# Minibinder mutations against a Bacillota DUF3221 protein

The target is a DUF3221 domain-containing protein from Bacillota.

Target sequence: MKKRFIFVLLLTVSMVGYVGWSQNSQSTLGKMEGTLLKSTNDVNLIISDQGAIDMNNQTGDENLFNDLKSGDLIQITHDEIAESYPAQTSIYSCELIESGSTEDIPQDTLDSLQEMGWTFDLR

Starting binder sequence: GIYFFPYYDDGILYFLFFFKNKNGQPKVLLFPLSKSPEARRRVRRNREEILREPAVAAALRRARAQ

This is the structural model for those sequences.
Amino acid sequence: MKKRFIFVLLLTVSMVGYVGWSQNSQSTLGKMEGTLLKSTNDVNLIISDQGAIDMNNQTGDENLFNDLKSGDLIQITHDEIAESYPAQTSIYSCELIESGSTEDIPQDTLDSLQEMGWTFDLR
Amino acid sequence: GIYFFPYYDDGILYFLFFFKNKNGQPKVLLFPLSKSPEARRRVRRNREEILREPAVAAALRRARAQ
């Protein structure tokens, strides 16, 4: 009984120190180029050689995608990618690299997402 | 409910979970049973092709119909 109390106390002190160290490290954001694909439900995907990724807007600009259209080539910074299909990530920047059109969107990707029940704004 | 579908391909067993996110958008989670980096790269590169396989496509249509 008494030894377990001392053990718990030592673990608590170690965890506090360990957490302090971890908070000093910042994850490096990834960088990716891809083709924007806008859904009709105000969800935005980036299509790359890694497939379709659902972008959660963490840039602070809620109008980030208003002037962009499906087919545009964009560059983003992002955190970890959750590996569902479509995948998911948060983004912290988005820049237009080149204006595009629906012809720039891979048809296989469109077909797969539409089979799942996604609908897209292709204008 | 939750729709779960085992799928075997090229020596790798996958589990597919069909769900909708908070916005009602359909998603599929593909879990390779293998922990190898090769299995992970394969899922990332081939998700669309795996989803087009006849058995997987049929399971997806069933999950979509709810």

All structures and binding effects here are computed predictions, not measurements.

## F19Y+L29K

Binder Phe19 and Leu29 lie on strands 2 and 3. Their contacts are unknown, since the starting design has no reliable placement on the target. Set against the reference (the best design so far, here the start), the mutant is predicted to bind less well.

It cannot be placed reliably either, so no contact explains the loss. Both mutations are dropped.

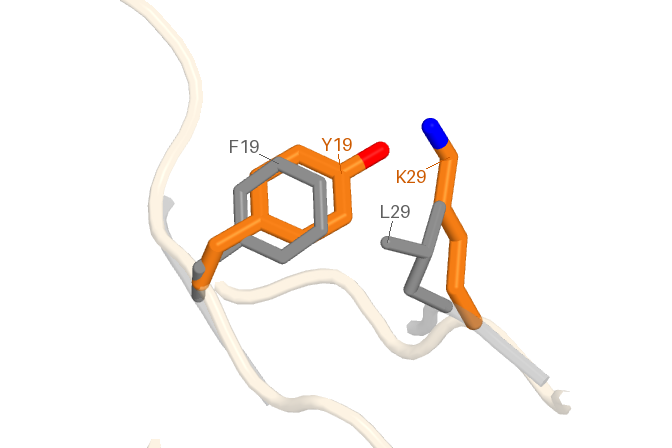
L29K and F19Y, with old side chains in gray and new ones in orange; target residues, blue in close-ups, are too distant to appear here. Dashes in these pictures mark polar contacts in a single prediction; the text follows the consensus of the predictions, so the two can differ.

## K27H+R47K+L51V+A57R

These mutations change binder Lys27 on strand 3, Arg47 and Leu51 on helix 1, and Ala57 on helix 2, none of which has a defined contact. Modeling suggests that the binder gains affinity for the target.

A definite pose emerges. His27 hydrogen bonds to target Asp54 and rests against Pro86, Gln88 and Trp118. Lys47 forms a salt bridge with target Glu83 and a hydrogen bond to the Ser84 backbone, and both it and Val51 lie against target Tyr85. Arg57 pairs with target Glu115. Matching charges and a closer fit around Tyr85 may settle the binder, though this mutant cannot divide the credit. All four mutations enter the reference.

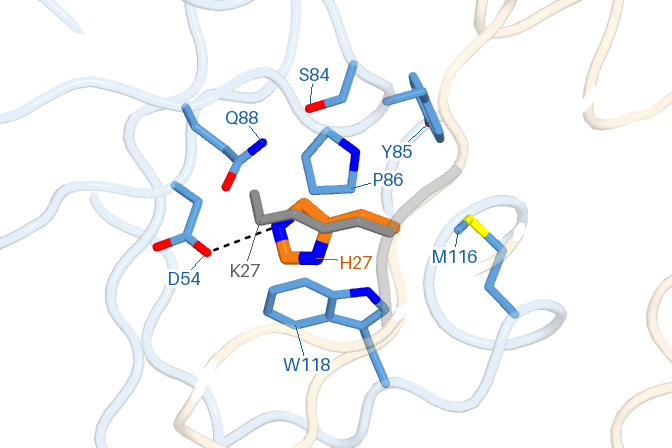
K27H among target Asp54, Ser84, Tyr85, Pro86, Gln88, Met116 and Trp118.

## V51R+R64L

Binder Val51 touches target Tyr85, while Arg64 on helix 2 lies against target Met116 and Gly117. With V51R+R64L, the binder is a weaker predicted hit than the reference.

Its placement becomes uncertain again. A long, charged arginine may fit poorly in valine's space beside the aromatic ring, although the loss of Arg64 could also contribute. Neither mutation is kept.

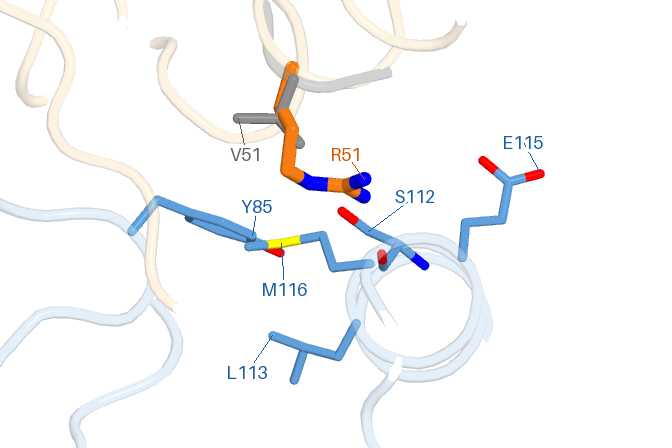
V51R overlaid on the reference pose, with target Tyr85, Ser112, Leu113, Glu115 and Met116.

## F4Y+R64Y

Binder Phe4 on strand 1 contacts target Leu10, and Arg64 meets target Met116 and Gly117. With tyrosine at both positions, the prediction shows essentially no change from the reference.

Tyr4 has no persistent partner, and Tyr64 only grazes target Met116. Packing also disappears between binder Phe19 and target Ser84, and between binder Glu48 and target Thr109. These contacts may therefore contribute little. The reference stays as it is.

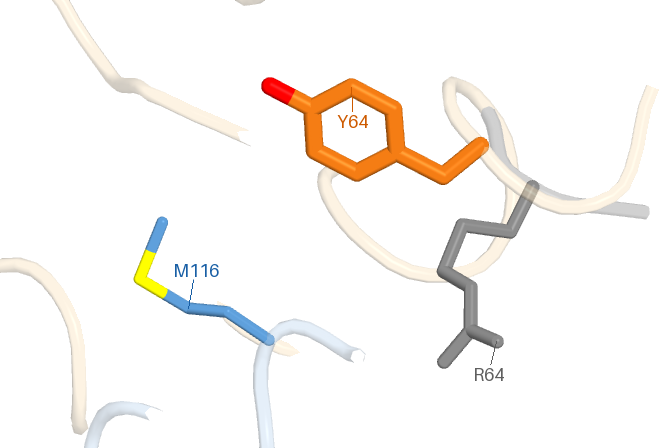
R64Y beside target Met116.

## P26V+R57P

Binder Pro26 on strand 3 nestles against target Met116, Gly117 and Trp118, and its backbone hydrogen bonds to that tryptophan. Arg57 pairs with target Glu115. The P26V+R57P mutant is predicted to bind far worse.

No dependable pose remains. Valine lacks the ring that restrains the backbone at position 26, while proline at 57 removes a salt bridge and may distort helix 2. Either could be responsible, and both are discarded.

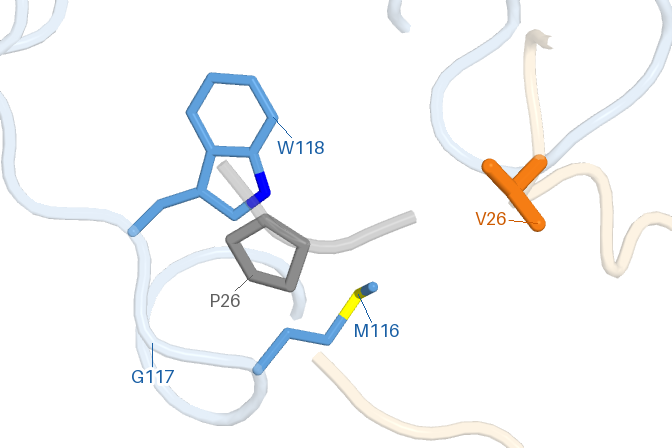
P26V overlaid on the reference pose, with target Met116, Gly117 and Trp118.

## F19S+F31V

Binder Phe19 touches target Ser84, and Phe31 on strand 3 touches target Leu9 and Val13. Compared with the reference, the mutant's computed binding is about the same.

Neither smaller side chain holds a contact, and the pose shifts. Binder Leu29 now meets target Ser84 and Arg64 hydrogen bonds to the backbone of target Glu115, while Glu48 loses its bond to the backbone of target Thr109. The gains may offset the losses. The mutations are not carried forward.

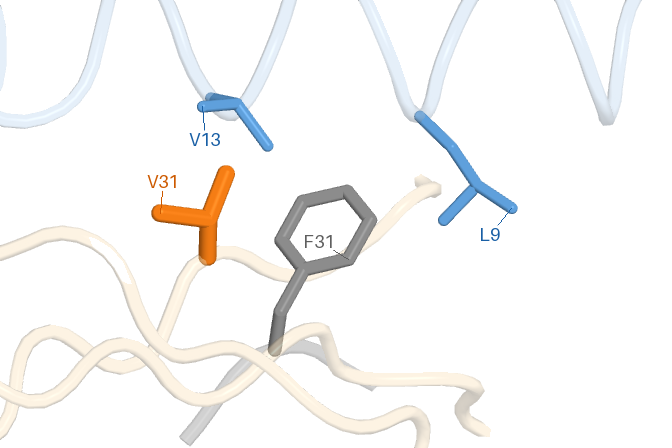
F31V with target Leu9 and Val13.

## F31W+E48D

Binder Phe31 contacts target Leu9 and Val13. Glu48 on helix 1 lies against target Tyr85, Thr109 and Ser112, hydrogen bonding to the threonine's side chain and backbone. Modeling suggests that with F31W+E48D the binder retains about the same affinity.

Trp31 finds no lasting contact. The shorter Asp48 gives up target Thr109 and Ser112 but still touches Tyr85 and now hydrogen bonds to it. Binder Arg64 gains a bond to the backbone of target Glu115, while binder Arg52 leaves target Ser112. The polar contacts appear to trade roughly evenly, and the reference is unchanged.

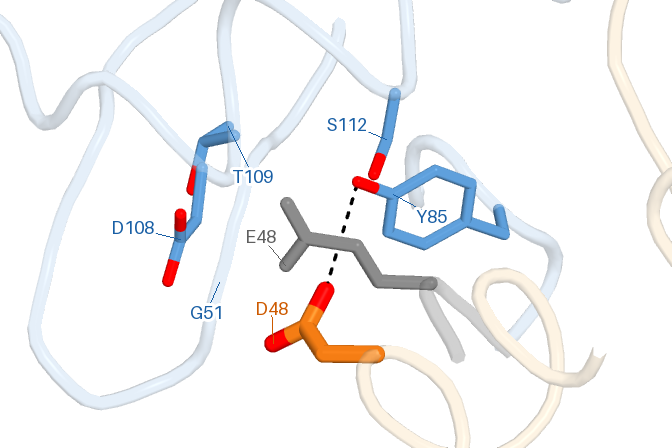
E48D with target Gly51, Tyr85, Asp108, Thr109 and Ser112.

## F18Y

Binder Phe18 on strand 2 has no consistent contact with the target. With tyrosine there, the binder is a stronger predicted hit than the reference.

Tyr18 hydrogen bonds to the backbone of target Met116. Binder Lys47 also gains packing against target Ser84, while Gln25 loses its packing against target Asn41. The added hydroxyl is the likely reason for the gain, since it supplies a bond while preserving the ring. F18Y joins the reference.

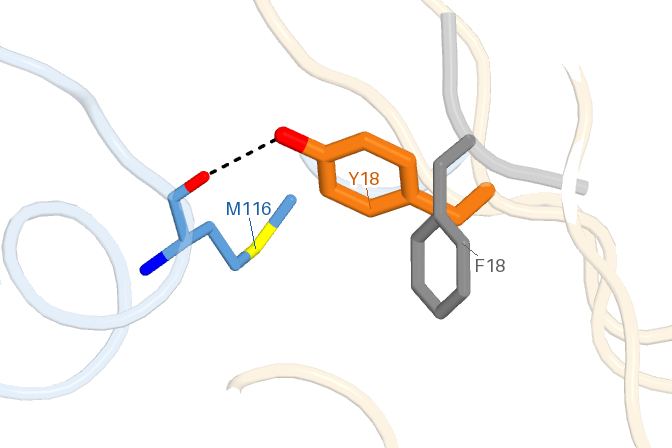
F18Y beside target Met116.

## L29T

Binder Leu29 on strand 3 only brushes target Ser14 and Glu83. Replacing it with threonine is a predicted regression from the reference.

Thr29 makes a faint contact with target Ser84, and binder Lys47 stops packing against that serine. These small changes explain little, though leucine's larger nonpolar surface may help support the binder's fold. Leu29 stays.

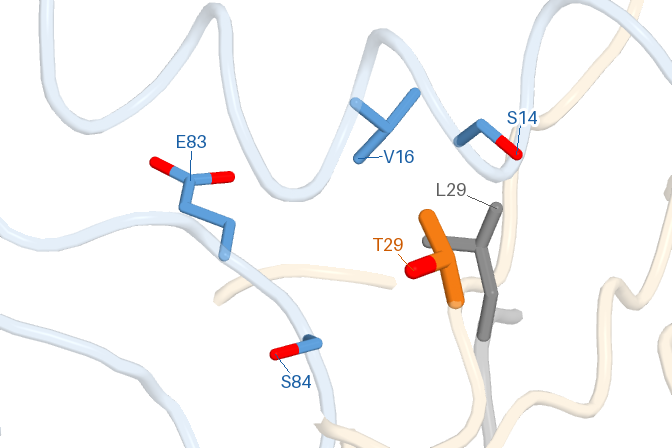
L29T with target Ser14, Val16, Glu83 and Ser84.

## F15L+L30I

Binder Phe15 on strand 2 and Leu30 on strand 3 have no regular partners on the target. The F15L+L30I mutant is predicted to bind far better.

The contacts do not explain this: neither new residue engages the target steadily, and binder Lys47 loses its packing against target Ser84. Better packing within the binder is one possibility. Both mutations pass into the reference, their separate effects unknown.

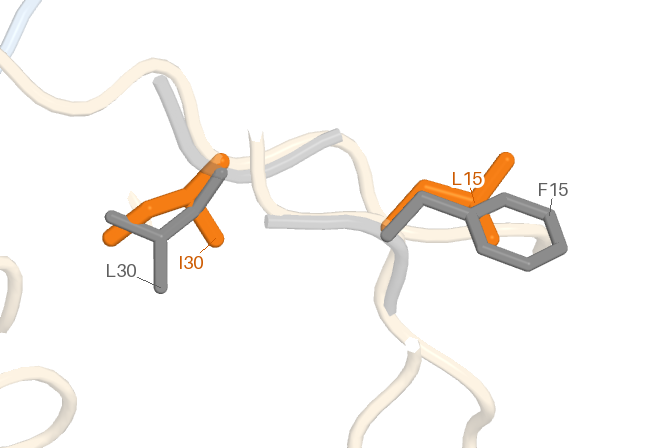
F15L and L30I, with no target residue near enough to be drawn.

## N23V

Binder Asn23 sits in a loop and touches target Val43. When the N23V mutant is set against the reference, its modeled binding is inferior.

Val23 touches the same residue, so the contacts offer no clear cause. Asparagine adopts turn conformations that a branched valine tolerates poorly, which may matter in this loop. The reference keeps Asn23.

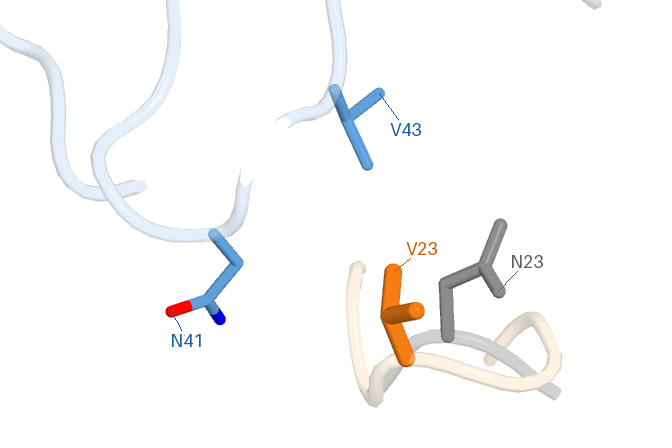
N23V with target Asn41 and Val43.

## H27K+K47R

This mutant restores two starting residues. Binder His27 bonds to target Asp54 and touches Pro86, Gln88 and Trp118, while Lys47 bonds to the backbone of target Ser84 and lies along Tyr85. Modeling suggests that the binder loses affinity.

Lys27 forms a salt bridge with target Asp54 and hydrogen bonds to Gln88 and the backbones of Pro86 and Ala87, but no longer touches Trp118. Arg47 keeps the lysine's contacts and also touches target Glu83. Binder Arg44 gains a salt bridge to that glutamate, while binder Asn21 loses its bond to target Asp54. The new polar bonds may fail to repay the lost ring packing and the cost of taking a charge out of water. Neither reversion is kept.

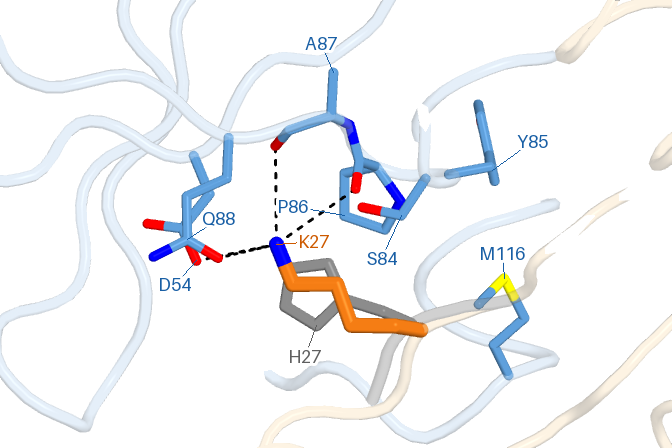
H27K among target Asp54, Ser84 through Gln88, and Met116.

## K22N+Q25I+H27Q+V51L

Binder Lys22, in a loop, grazes target Asn56, and Gln25 on strand 3 touches target Val43 and Trp118. His27 sits among target Asp54, Pro86, Gln88 and Trp118, and Val51 meets target Tyr85. With all four mutated, the binder is a far weaker predicted hit than the reference.

Asn22 has no stable contact, while Ile25 and Leu51 keep their predecessors' partners. Gln27 hydrogen bonds to target Ser84 and Gln88 but loses the histidine's packing and its bond to Asp54. Binder Asn21 also releases target Asp54, and Glu48 releases the backbone of target Thr109, although Lys47 gains a bond to the backbone of target Glu83. Disruption around position 27 is a plausible cause, but it is not isolated. All four are dropped.

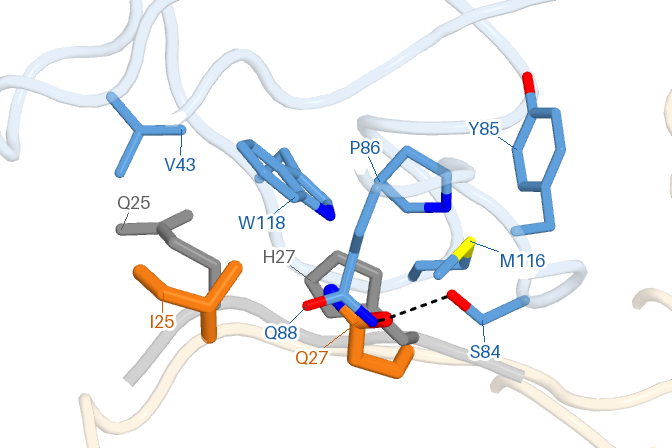
H27Q and Q25I with target Val43, Ser84, Tyr85, Pro86, Gln88, Met116 and Trp118.

## F4I+R57M

In the current reference, binder Phe4 has no sustained target contact, and Arg57 forms a salt bridge with target Glu115. F4I+R57M is a predicted improvement on the reference.

Ile4 likewise lacks a partner. Met57 lies against target Ser112 and Glu115, and binder Arg52 gains a hydrogen bond to the backbone of target Asp108. Packing along this target helix may be worth more than the salt bridge, though Ile4 could also help through the fold. Both mutations are adopted.

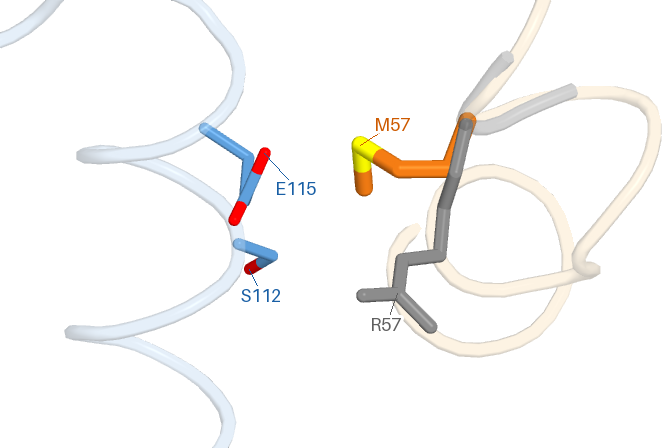
R57M with target Ser112 and Glu115.

## V43A+N46D+K47R+E48P

All four positions lie on binder helix 1, where Val43 and Asn46 make no steady contact. Lys47 engages target Glu83, Ser84 and Tyr85, and Glu48 hydrogen bonds to target Tyr85 and Thr109. This mutant is expected to bind far worse.

Arg47 bonds to the backbones of target Glu83 and Ser84 but leaves Tyr85, and the salt bridge to Glu83 passes to binder Arg44. Pro48 retains only packing against target Tyr85. Binder Arg52 and Arg64 lose their bonds to the backbones of target Asp108 and Glu115, respectively. Proline may distort the helix and displace these contacts, but the other mutations could share the blame. None is kept.

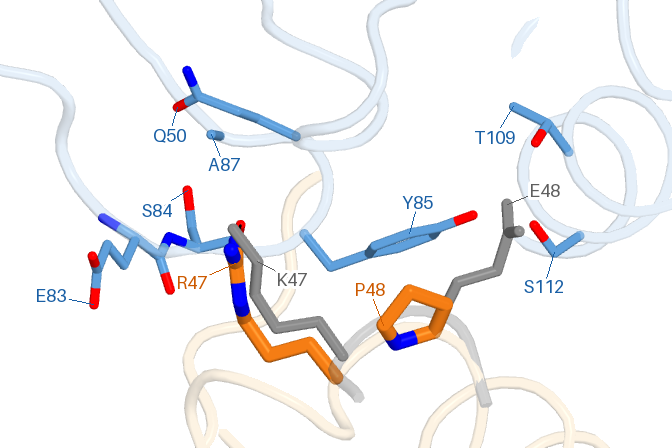
K47R and E48P with target Gln50, Glu83, Ser84, Tyr85, Ala87, Thr109 and Ser112.

## R52N

Binder Arg52 on helix 1 touches target Asp108 and Ser112, holding the aspartate through a salt bridge and a hydrogen bond to its backbone. Against the reference, the R52N mutant's predicted binding is inferior.

Asn52 makes only a hydrogen bond to target Ser112. It probably lacks both the reach and the charge to hold Asp108, and Arg52 is retained.

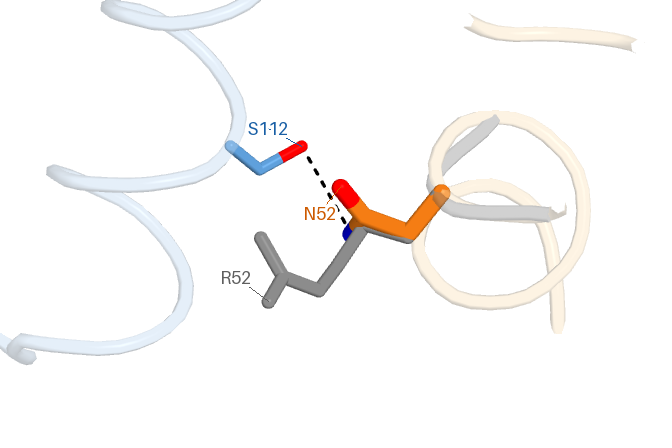
R52N beside target Ser112.

## L60I

Binder Leu60 on helix 2 only just reaches target Met116. Modeling suggests that with isoleucine there, the binder gains affinity.

Ile60 settles against that methionine, and binder Arg44 gains contact with target Glu83. The two side chains are equal in size, so branching nearer the backbone probably gives the better fit. L60I is kept.

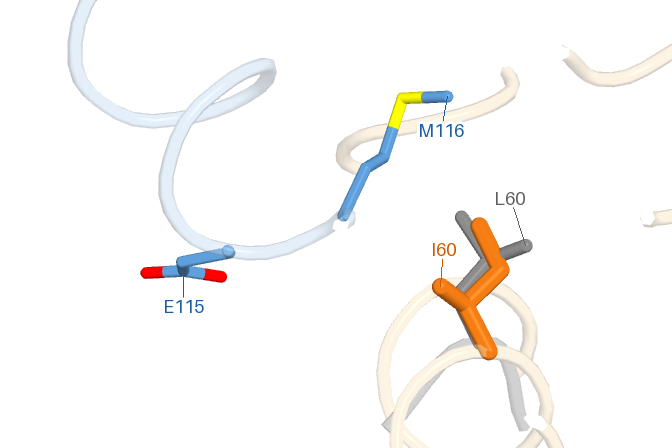
L60I with target Glu115 and Met116.

## F4I+F15L+F18Y+K27H+L30I+R47K+L51V+A57M+L60I

The best design carries these mutations relative to the start. It is predicted to bind far better than the starting binder, and its interface is modeled with confidence.

Final binder sequence: GIYIFPYYDDGILYLLFYFKNKNGQPHVLIFPLSKSPEARRRVRRNKEEIVREPAVMAAIRRARAQ

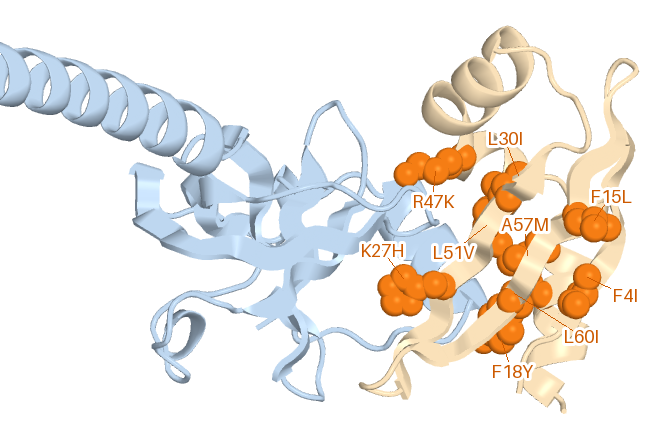
The final complex, with the target in pale blue, the binder in pale orange and side chains that differ from the start as orange spheres.

## What the predictions favor

The predictions favor a binder that engages both the target loop from Glu83 to Pro86 and the stretch from Asp108 to Trp118. On the binder's strands, they favor Pro26 and the His27 ring against target Trp118, with His27 and Asn21 hydrogen bonding to target Asp54. A tyrosine at 18 reaches the backbone of target Met116. Binder Gln25 contacts target Asn41, Val43 and Trp118, and Val28 pairs backbone to backbone with target Tyr85.

On helix 1, the favored side chains are long and positive at 47 and 52, where lysine and arginine meet target Glu83 and Asp108. An acidic residue at 48 and a compact valine at 51 suit target Tyr85. On helix 2, nonpolar Met57 and Ile60 cover target Ser112, Glu115 and Met116, while Arg61 and Arg64 make polar bonds to that glutamate. Binder Leu15 and Ile30 are strongly favored as a pair despite having no steady target contact, whereas positions 4, 19, 31 and 64 tolerate some change.

The predictions argue against asparagine at binder position 52, valine at 23 and threonine at 29. On the less direct evidence of combined mutations, they also disfavor replacing Pro26 or His27, putting a larger side chain at 51 or arginine at 47, and introducing proline at helical positions 48 or 57.